Q: What surface of the target does the binder cover?

A: The target is a bacterial MIP18 family-like domain-containing protein. The binder, a 92-residue minibinder, covers a largely nonpolar patch of loops and neighbouring helices, with an aspartate at one side. All structures and outcomes here are computed, and none is measured.

Q: These are the sequences.

Target: MTKQDILRVLDHILDPDLRDRSIVEMGFVREDDIEVKEEEIQVSYTVGGPLCPYSAAVGIIIRYTLHQKFKKRIRVRMKEGHYQQELVNQILGDEAQFNEFFEKIKSQNLLSACLRA

Starting binder: GPVKLLSVMMLDPRTVEMAFLFRGMIFSLRLPLSQLRYARRRASDEATLEAYAAIVRRADAEGLKRGTATLKDYRGRPIEVTATITPRPANQ

Modelled complex:
Amino acid sequence: MTKQDILRVLDHILDPDLRDRSIVEMGFVREDDIEVKEEEIQVSYTVGGPLCPYSAAVGIIIRYTLHQKFKKRIRVRMKEGHYQQELVNQILGDEAQFNEFFEKIKSQNLLSACLRA
Amino acid sequence: GPVKLLSVMMLDPRTVEMAFLFRGMIFSLRLPLSQLRYARRRASDEATLEAYAAIVRRADAEGLKRGTATLKDYRGRPIEVTATITPRPANQ
């Protein structure tokens, strides 16, 4: 599987702020942000600005979507330079926190609202 | 001193929590998601942040538990934002 295969899957994830453009179209994840390794796929990402309340949610949706498609270990981290990077990456790297936020995203219907066919 | 944005996160399906550092205190602001989305879309992140920072400064000066501020949209029309405010000392 190639970085382009992964980008095609990610192109089905909408920016939660705009809901009419994908995170790939927004430039939140680019080809150079993806590493395909023997045991896992690694993705780095960003969001549109400092007041975006969905910075953790985007990472969670990326991990969920890629895991569902490729059935591989998926490691998702927010890029350097974002002021919330440390907080978001703590959430993404801790399974209990990840699961708690994932359940919130599902209960808010954000997961279904941000996944286009 | 400056007002520093620490975080912006969903608290529940309709509520956003912003945390600011100002003068040794963390100010937790709770506000409607719809309000935040509207201000960001009709004005800018920069103008929206300035409005909430103004609420923090006034809350510090006056001990407010609820604050409002006004910003202008891209056509010069006013947008009013409001938040509930819970200050606490920065964690030690």

How do they meet?

A: The binder's first strand runs past the target's Pro53, Tyr83, Leu87 and Phe101. Its first helix faces the target's Asp17, and its second rests on Pro50 and Leu51.

Q: What happens with Thr48Glu and Leu49Met, in the binder's second helix?

A: The candidate ranks far worse. Both positions still touch the target's Leu51, but binder Asp45 no longer does. A charge beside that leucine may be costly, though neither mutation is tested alone.

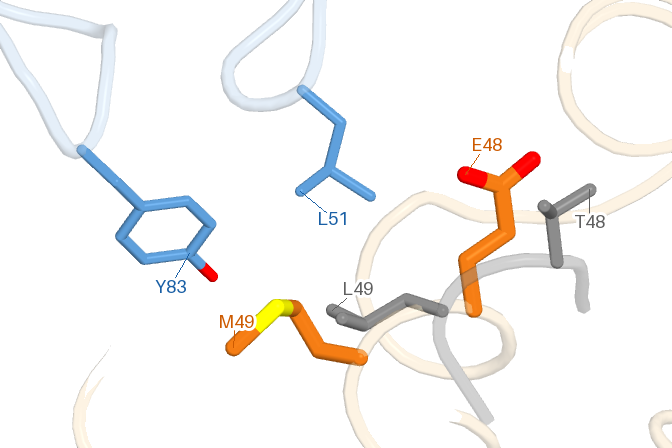
Thr48Glu and Leu49Met near target Leu51 and Tyr83, with old side chains gray, new ones orange and target residues blue. Here and below, any dashes link polar atoms that lie close in one sampled model; only those that persist from model to model count as bonds in the text.

Q: And Leu5Asn, in the first strand?

A: It ranks far worse than the start. Asparagine still lies against the target's Tyr83 and adds a hydrogen bond to it, which apparently cannot replace leucine's nonpolar surface.

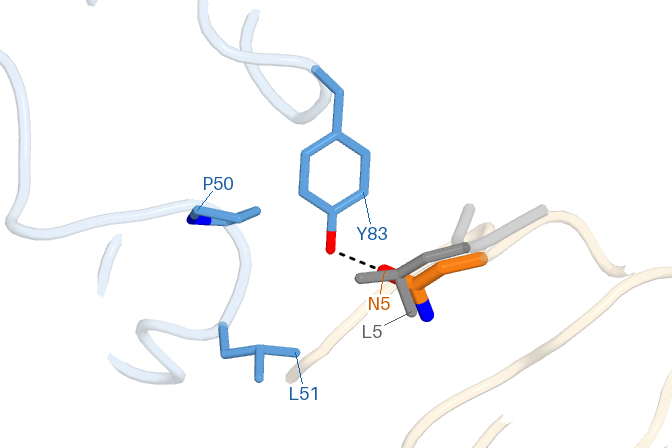
Leu5Asn with target Pro50, Leu51 and Tyr83.

Q: How about Pro13Lys, in a loop, with Leu33Tyr, in the first helix?

A: This pair ranks better and becomes the best design so far. Leu33 only grazed the target's Pro53 and Tyr54; tyrosine rests on both and hydrogen-bonds to Asp17. Binder Met10 also gains a backbone hydrogen bond with Pro53. Lys13 loses most of proline's contact with target Gln108, so tyrosine is the likelier contributor, though it is not isolated.

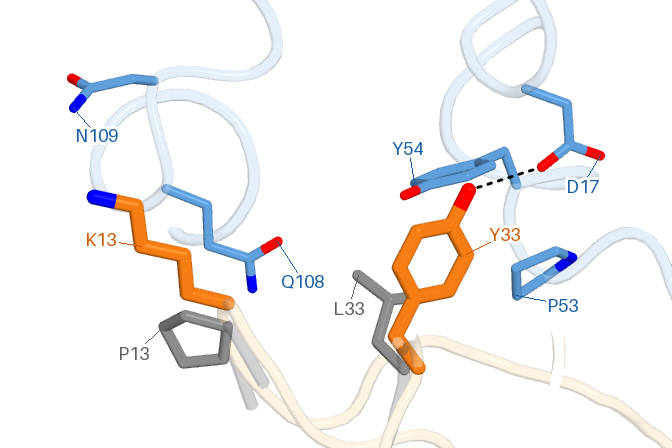
Leu33Tyr and Pro13Lys with target Asp17, Pro53, Tyr54 and Gln108.

Q: What do Val8Trp and Met10Trp do in the first strand?

A: They rank far worse, and the binder cannot be placed with confidence. Val8 sat against the target's Leu51 and Pro53, and Met10 against Pro53 and Tyr54. Two tryptophans may be too bulky there.

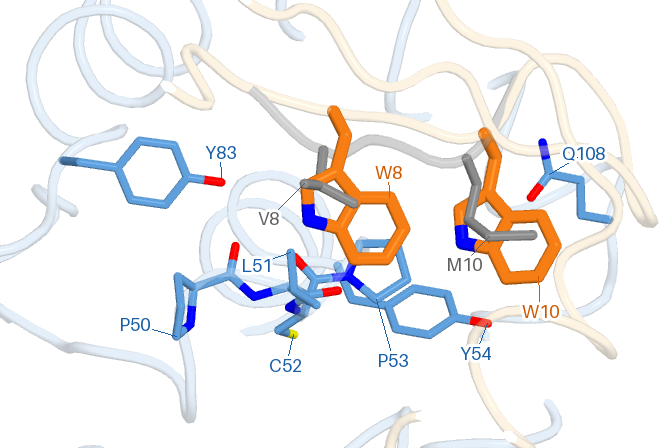
Val8Trp and Met10Trp, laid onto the earlier pose, near target Leu51, Pro53 and Tyr54.

Q: What about Met9Phe, between those positions?

A: It ranks better and is carried forward. Like methionine, phenylalanine contacts the target's Leu87 and Phe101. Its broad, rigid ring probably fills this hydrophobic spot more fully.

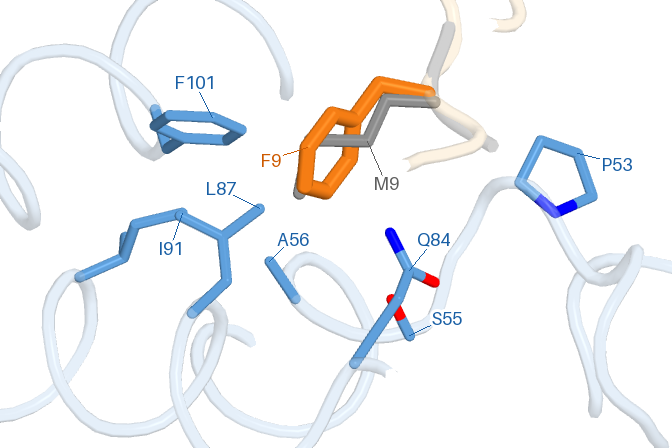
Met9Phe among target Leu87, Ile91 and Phe101.

Q: How does Asp45Thr fare in the second helix?

A: The ranking stays about level, so Asp45 remains. Threonine keeps contact with the target's Pro50 and Leu51 and reaches Tyr83, but gives up a hydrogen bond to the Leu51 backbone. These changes may offset each other.

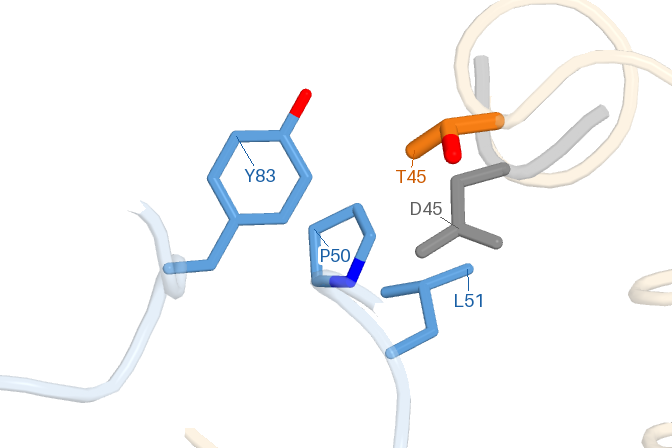
Asp45Thr with target Pro50, Leu51 and Tyr83, the old binder laid onto the new pose.

Q: And Arg40Trp with Arg41Asn, in the first helix?

A: They rank about the same and are not kept. Position 40 trades its salt bridge with the target's Asp17 for wider contact across Leu51, Cys52 and Pro53. Arg41 hardly reached the target, and asparagine makes no lasting contact.

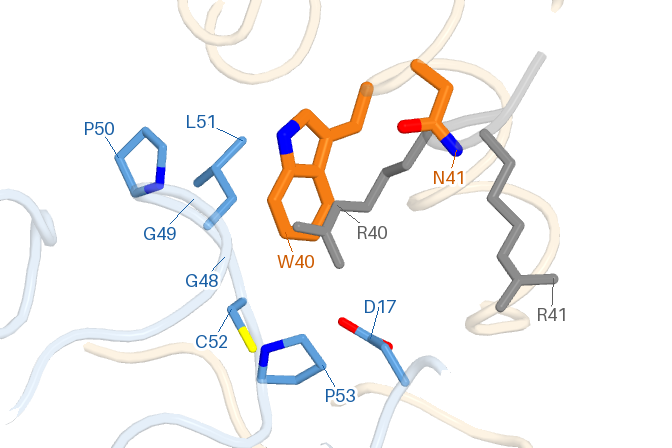
Arg40Trp and Arg41Asn near target Asp17, Leu51, Cys52 and Pro53.

Q: Does Lys13Asn change anything in the loop?

A: Its rank is essentially unchanged, and Lys13 stays. Asparagine settles against the target's Gln108, which lysine only brushed, but that brings no evident benefit.

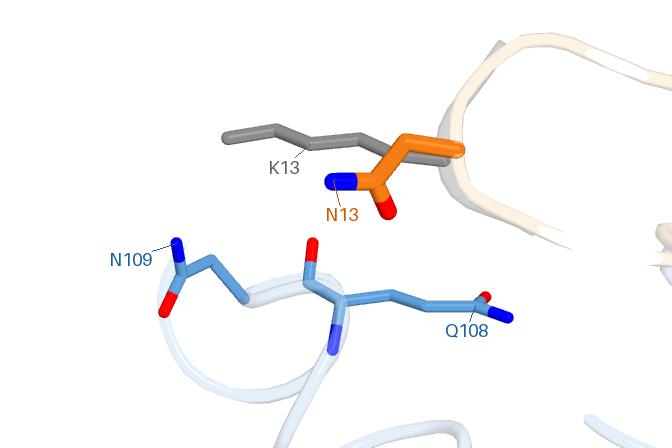
Lys13Asn with target Gln108 and Asn109.

Q: What comes of Arg40Leu?

A: It roughly ties with the best design so far, which stands. Leucine still touches the target's Leu51. The salt bridge to target Asp17 goes, but binder Arg37 and Arg41 form their own, perhaps compensating.

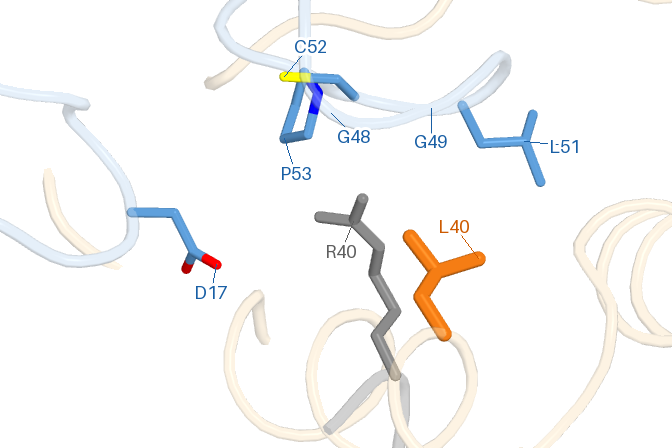
Arg40Leu with target Asp17, Leu51 and Pro53.

Q: What if Tyr33Lys comes with Arg40Ile?

A: That candidate ranks far worse, and the binder shifts on the target. Lysine hydrogen-bonds to the target's Tyr54 but loses the ring's packing. Isoleucine keeps contact with Leu51, and neither new residue engages Asp17. Since leucine is tolerated at 40, losing tyrosine is the likelier cause.

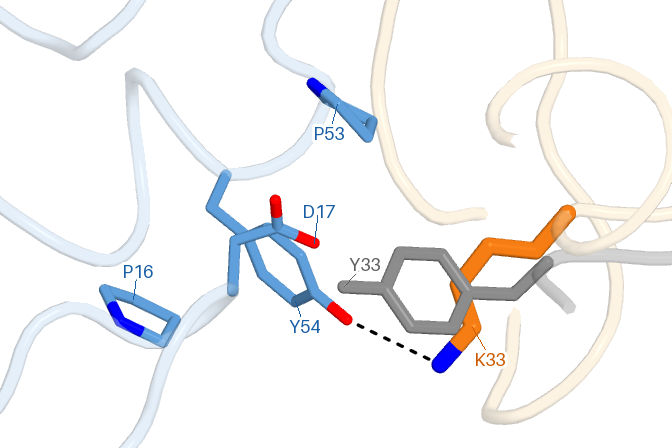
Tyr33Lys with target Asp17, Pro53 and Tyr54.

Q: And Phe9Leu with Arg40Gln?

A: Together they rank far worse. Leucine reaches the target's Phe101 but no longer rests on Leu87. Glutamine swaps the Asp17 salt bridge and packing on target Leu51 for a hydrogen bond to the Leu51 backbone. Both losses may matter.

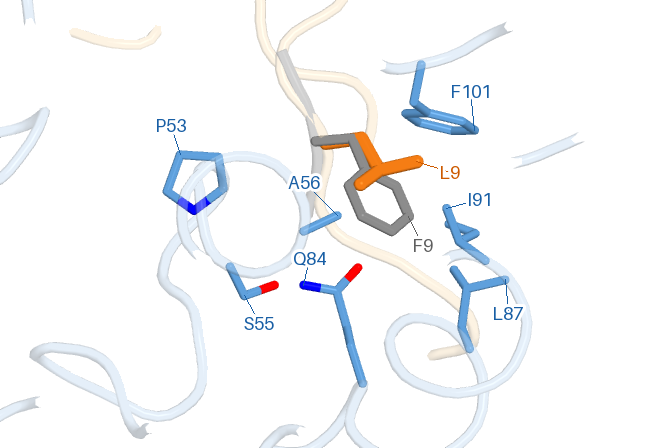
Phe9Leu among target Leu87, Ile91 and Phe101.

Q: How does Val16Thr do in the second strand?

A: It ranks worse. Threonine is about valine's size, but has a hydroxyl in place of a methyl and scarcely meets the target's Pro53, which valine lay against. Binder Met10 loses its packing there too, suggesting that this proline prefers nonpolar neighbours.

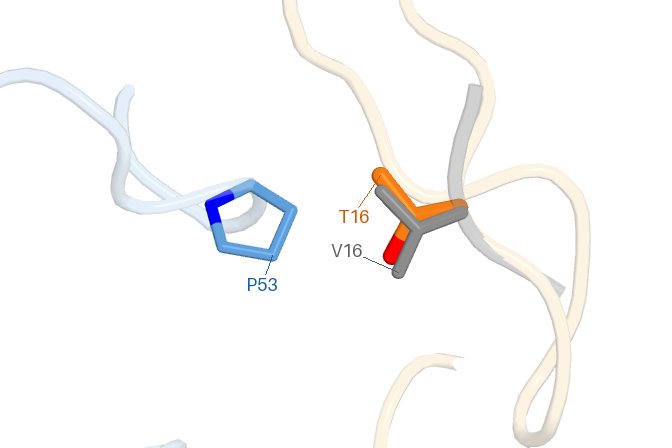
Val16Thr with target Pro53.

Q: What about Phe9His with Leu36Met, in the first helix?

A: The result ranks far worse, with no reliable binding position. Phe9 had contacted the target's Leu87 and Phe101, and Leu36 its Leu51. Histidine's smaller, polar ring plausibly suits that first spot poorly, but methionine may share the blame.

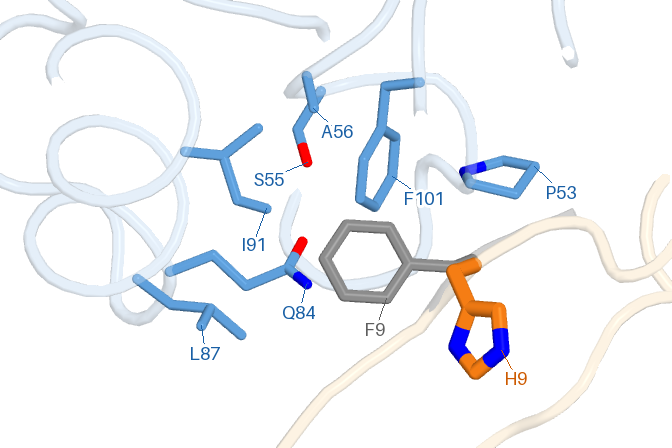
Phe9His, laid onto the earlier pose, near target Leu87 and Phe101.

Q: And Phe9Leu by itself?

A: Alone it ranks worse. Leucine only skims the target's Pro53, Gln84 and Leu87 and misses Phe101, so being hydrophobic seems insufficient without reach. The drop is smaller than with Arg40Gln, suggesting that glutamine adds its own cost.

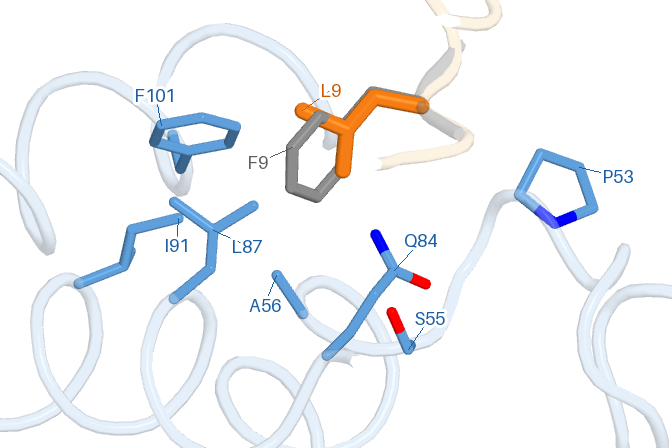
Phe9Leu with target Pro53, Gln84, Leu87 and Phe101.

Q: What does Phe9Arg do?

A: Arginine ranks far worse. The contacts with the target's Leu87 and Phe101 disappear, and its positive charge sits near target Lys104, which probably repels it.

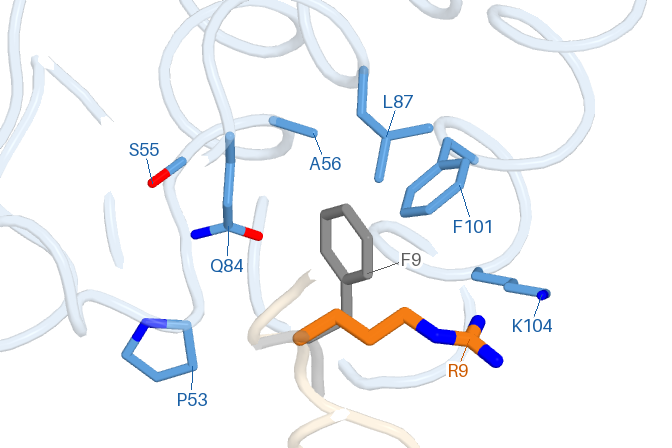
Phe9Arg with target Leu87, Phe101 and Lys104.

Q: How do Asp12Gln, in the first strand, and Arg40Tyr fare?

A: They make no real difference to the rank and are left behind. Position 12 only brushes the target's Gln108 either way. Tyr40 keeps contact with target Leu51, while binder Arg37 takes up the salt bridge with Asp17.

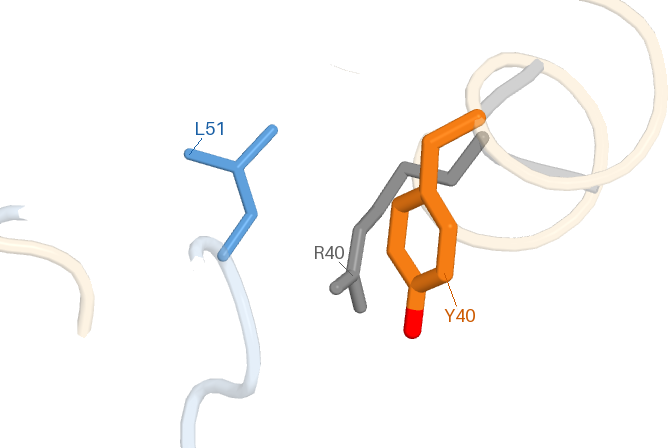
Arg40Tyr with target Leu51, the old binder laid onto the new pose.

Q: What about Lys13Asn together with Asp45Ala?

A: This candidate ranks better and is the new best design so far. Asn13 lies against the target's Gln108 and hydrogen-bonds to its backbone. Ala45 gives up aspartate's contacts with target Leu51, keeps Pro50 and gains Tyr83. Binder Leu36, Arg40 and Leu49 also add packing. Lys13Asn alone was neutral, so the gain probably comes from alanine or the combination; a small, uncharged residue may let the helix sit closer.

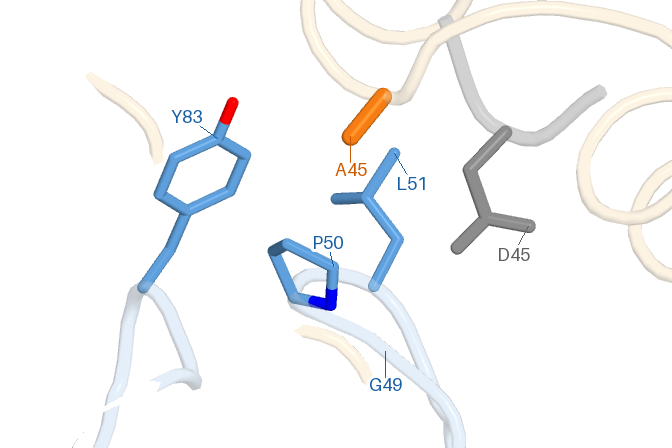
Asp45Ala with target Pro50, Leu51 and Tyr83.

Q: And Tyr33Lys with Glu80Arg, in the fifth strand?

A: The pair ranks worse. Lysine touches and hydrogen-bonds to the target's Tyr54 but loses Pro53 and Asp17, and binder Arg37 and Arg40 also shed contacts. Position 80 makes no lasting target contact either way, which again points to the missing tyrosine.

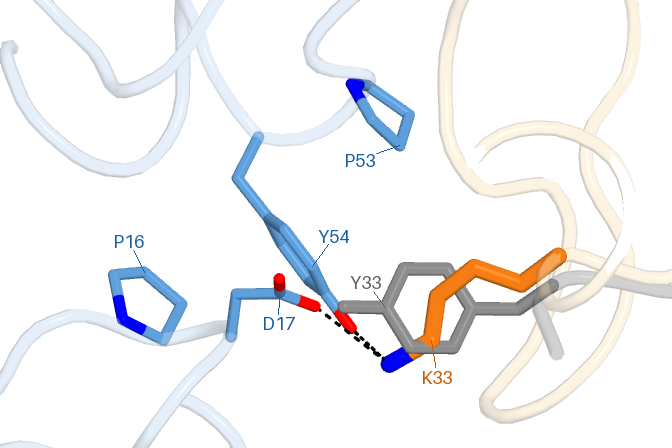
Tyr33Lys with target Asp17, Pro53 and Tyr54.

Q: Which design comes out best overall?

A: The one carrying Met9Phe, Pro13Asn, Leu33Tyr and Asp45Ala. It ranks far better than the start, and its interface is predicted with confidence.

Final binder: GPVKLLSVFMLDNRTVEMAFLFRGMIFSLRLPYSQLRYARRRASAEATLEAYAAIVRRADAEGLKRGTATLKDYRGRPIEVTATITPRPANQ

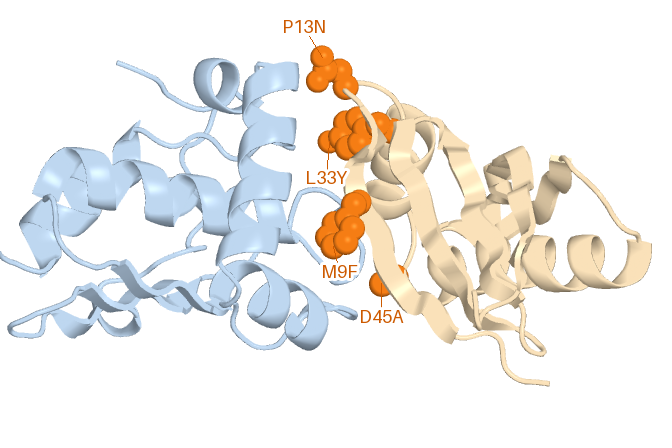
The final complex, with the target pale blue, the binder pale orange and side chains that differ from the start as orange spheres.

Q: What does this target want from a binder?

A: The predictions mainly favor well-fitted nonpolar contact. Binder position 9 does best with phenylalanine against the target's Leu87, Ile91 and Phe101. Tyrosine at 33 appears valuable, covering target Pro53 and Tyr54 while hydrogen-bonding to Asp17. Leucine at 5 suits target Tyr83, and valine at 16 suits Pro53. Alanine at 45, beside target Pro50 and Tyr83, is favored together with asparagine at 13, beside Gln108. Position 40 accepts arginine, leucine or an aromatic against target Leu51, provided, it seems, that some binder residue still engages Asp17.

The predictions disfavor polar replacements at binder positions 5 and 16, and leucine or arginine at 9. From paired mutations, they also caution against histidine at 9, lysine at 33, glutamine at 40, tryptophans at 8 and 10, and glutamate at 48 with methionine at 49. An added hydrogen bond does not appear to repay lost nonpolar contact here.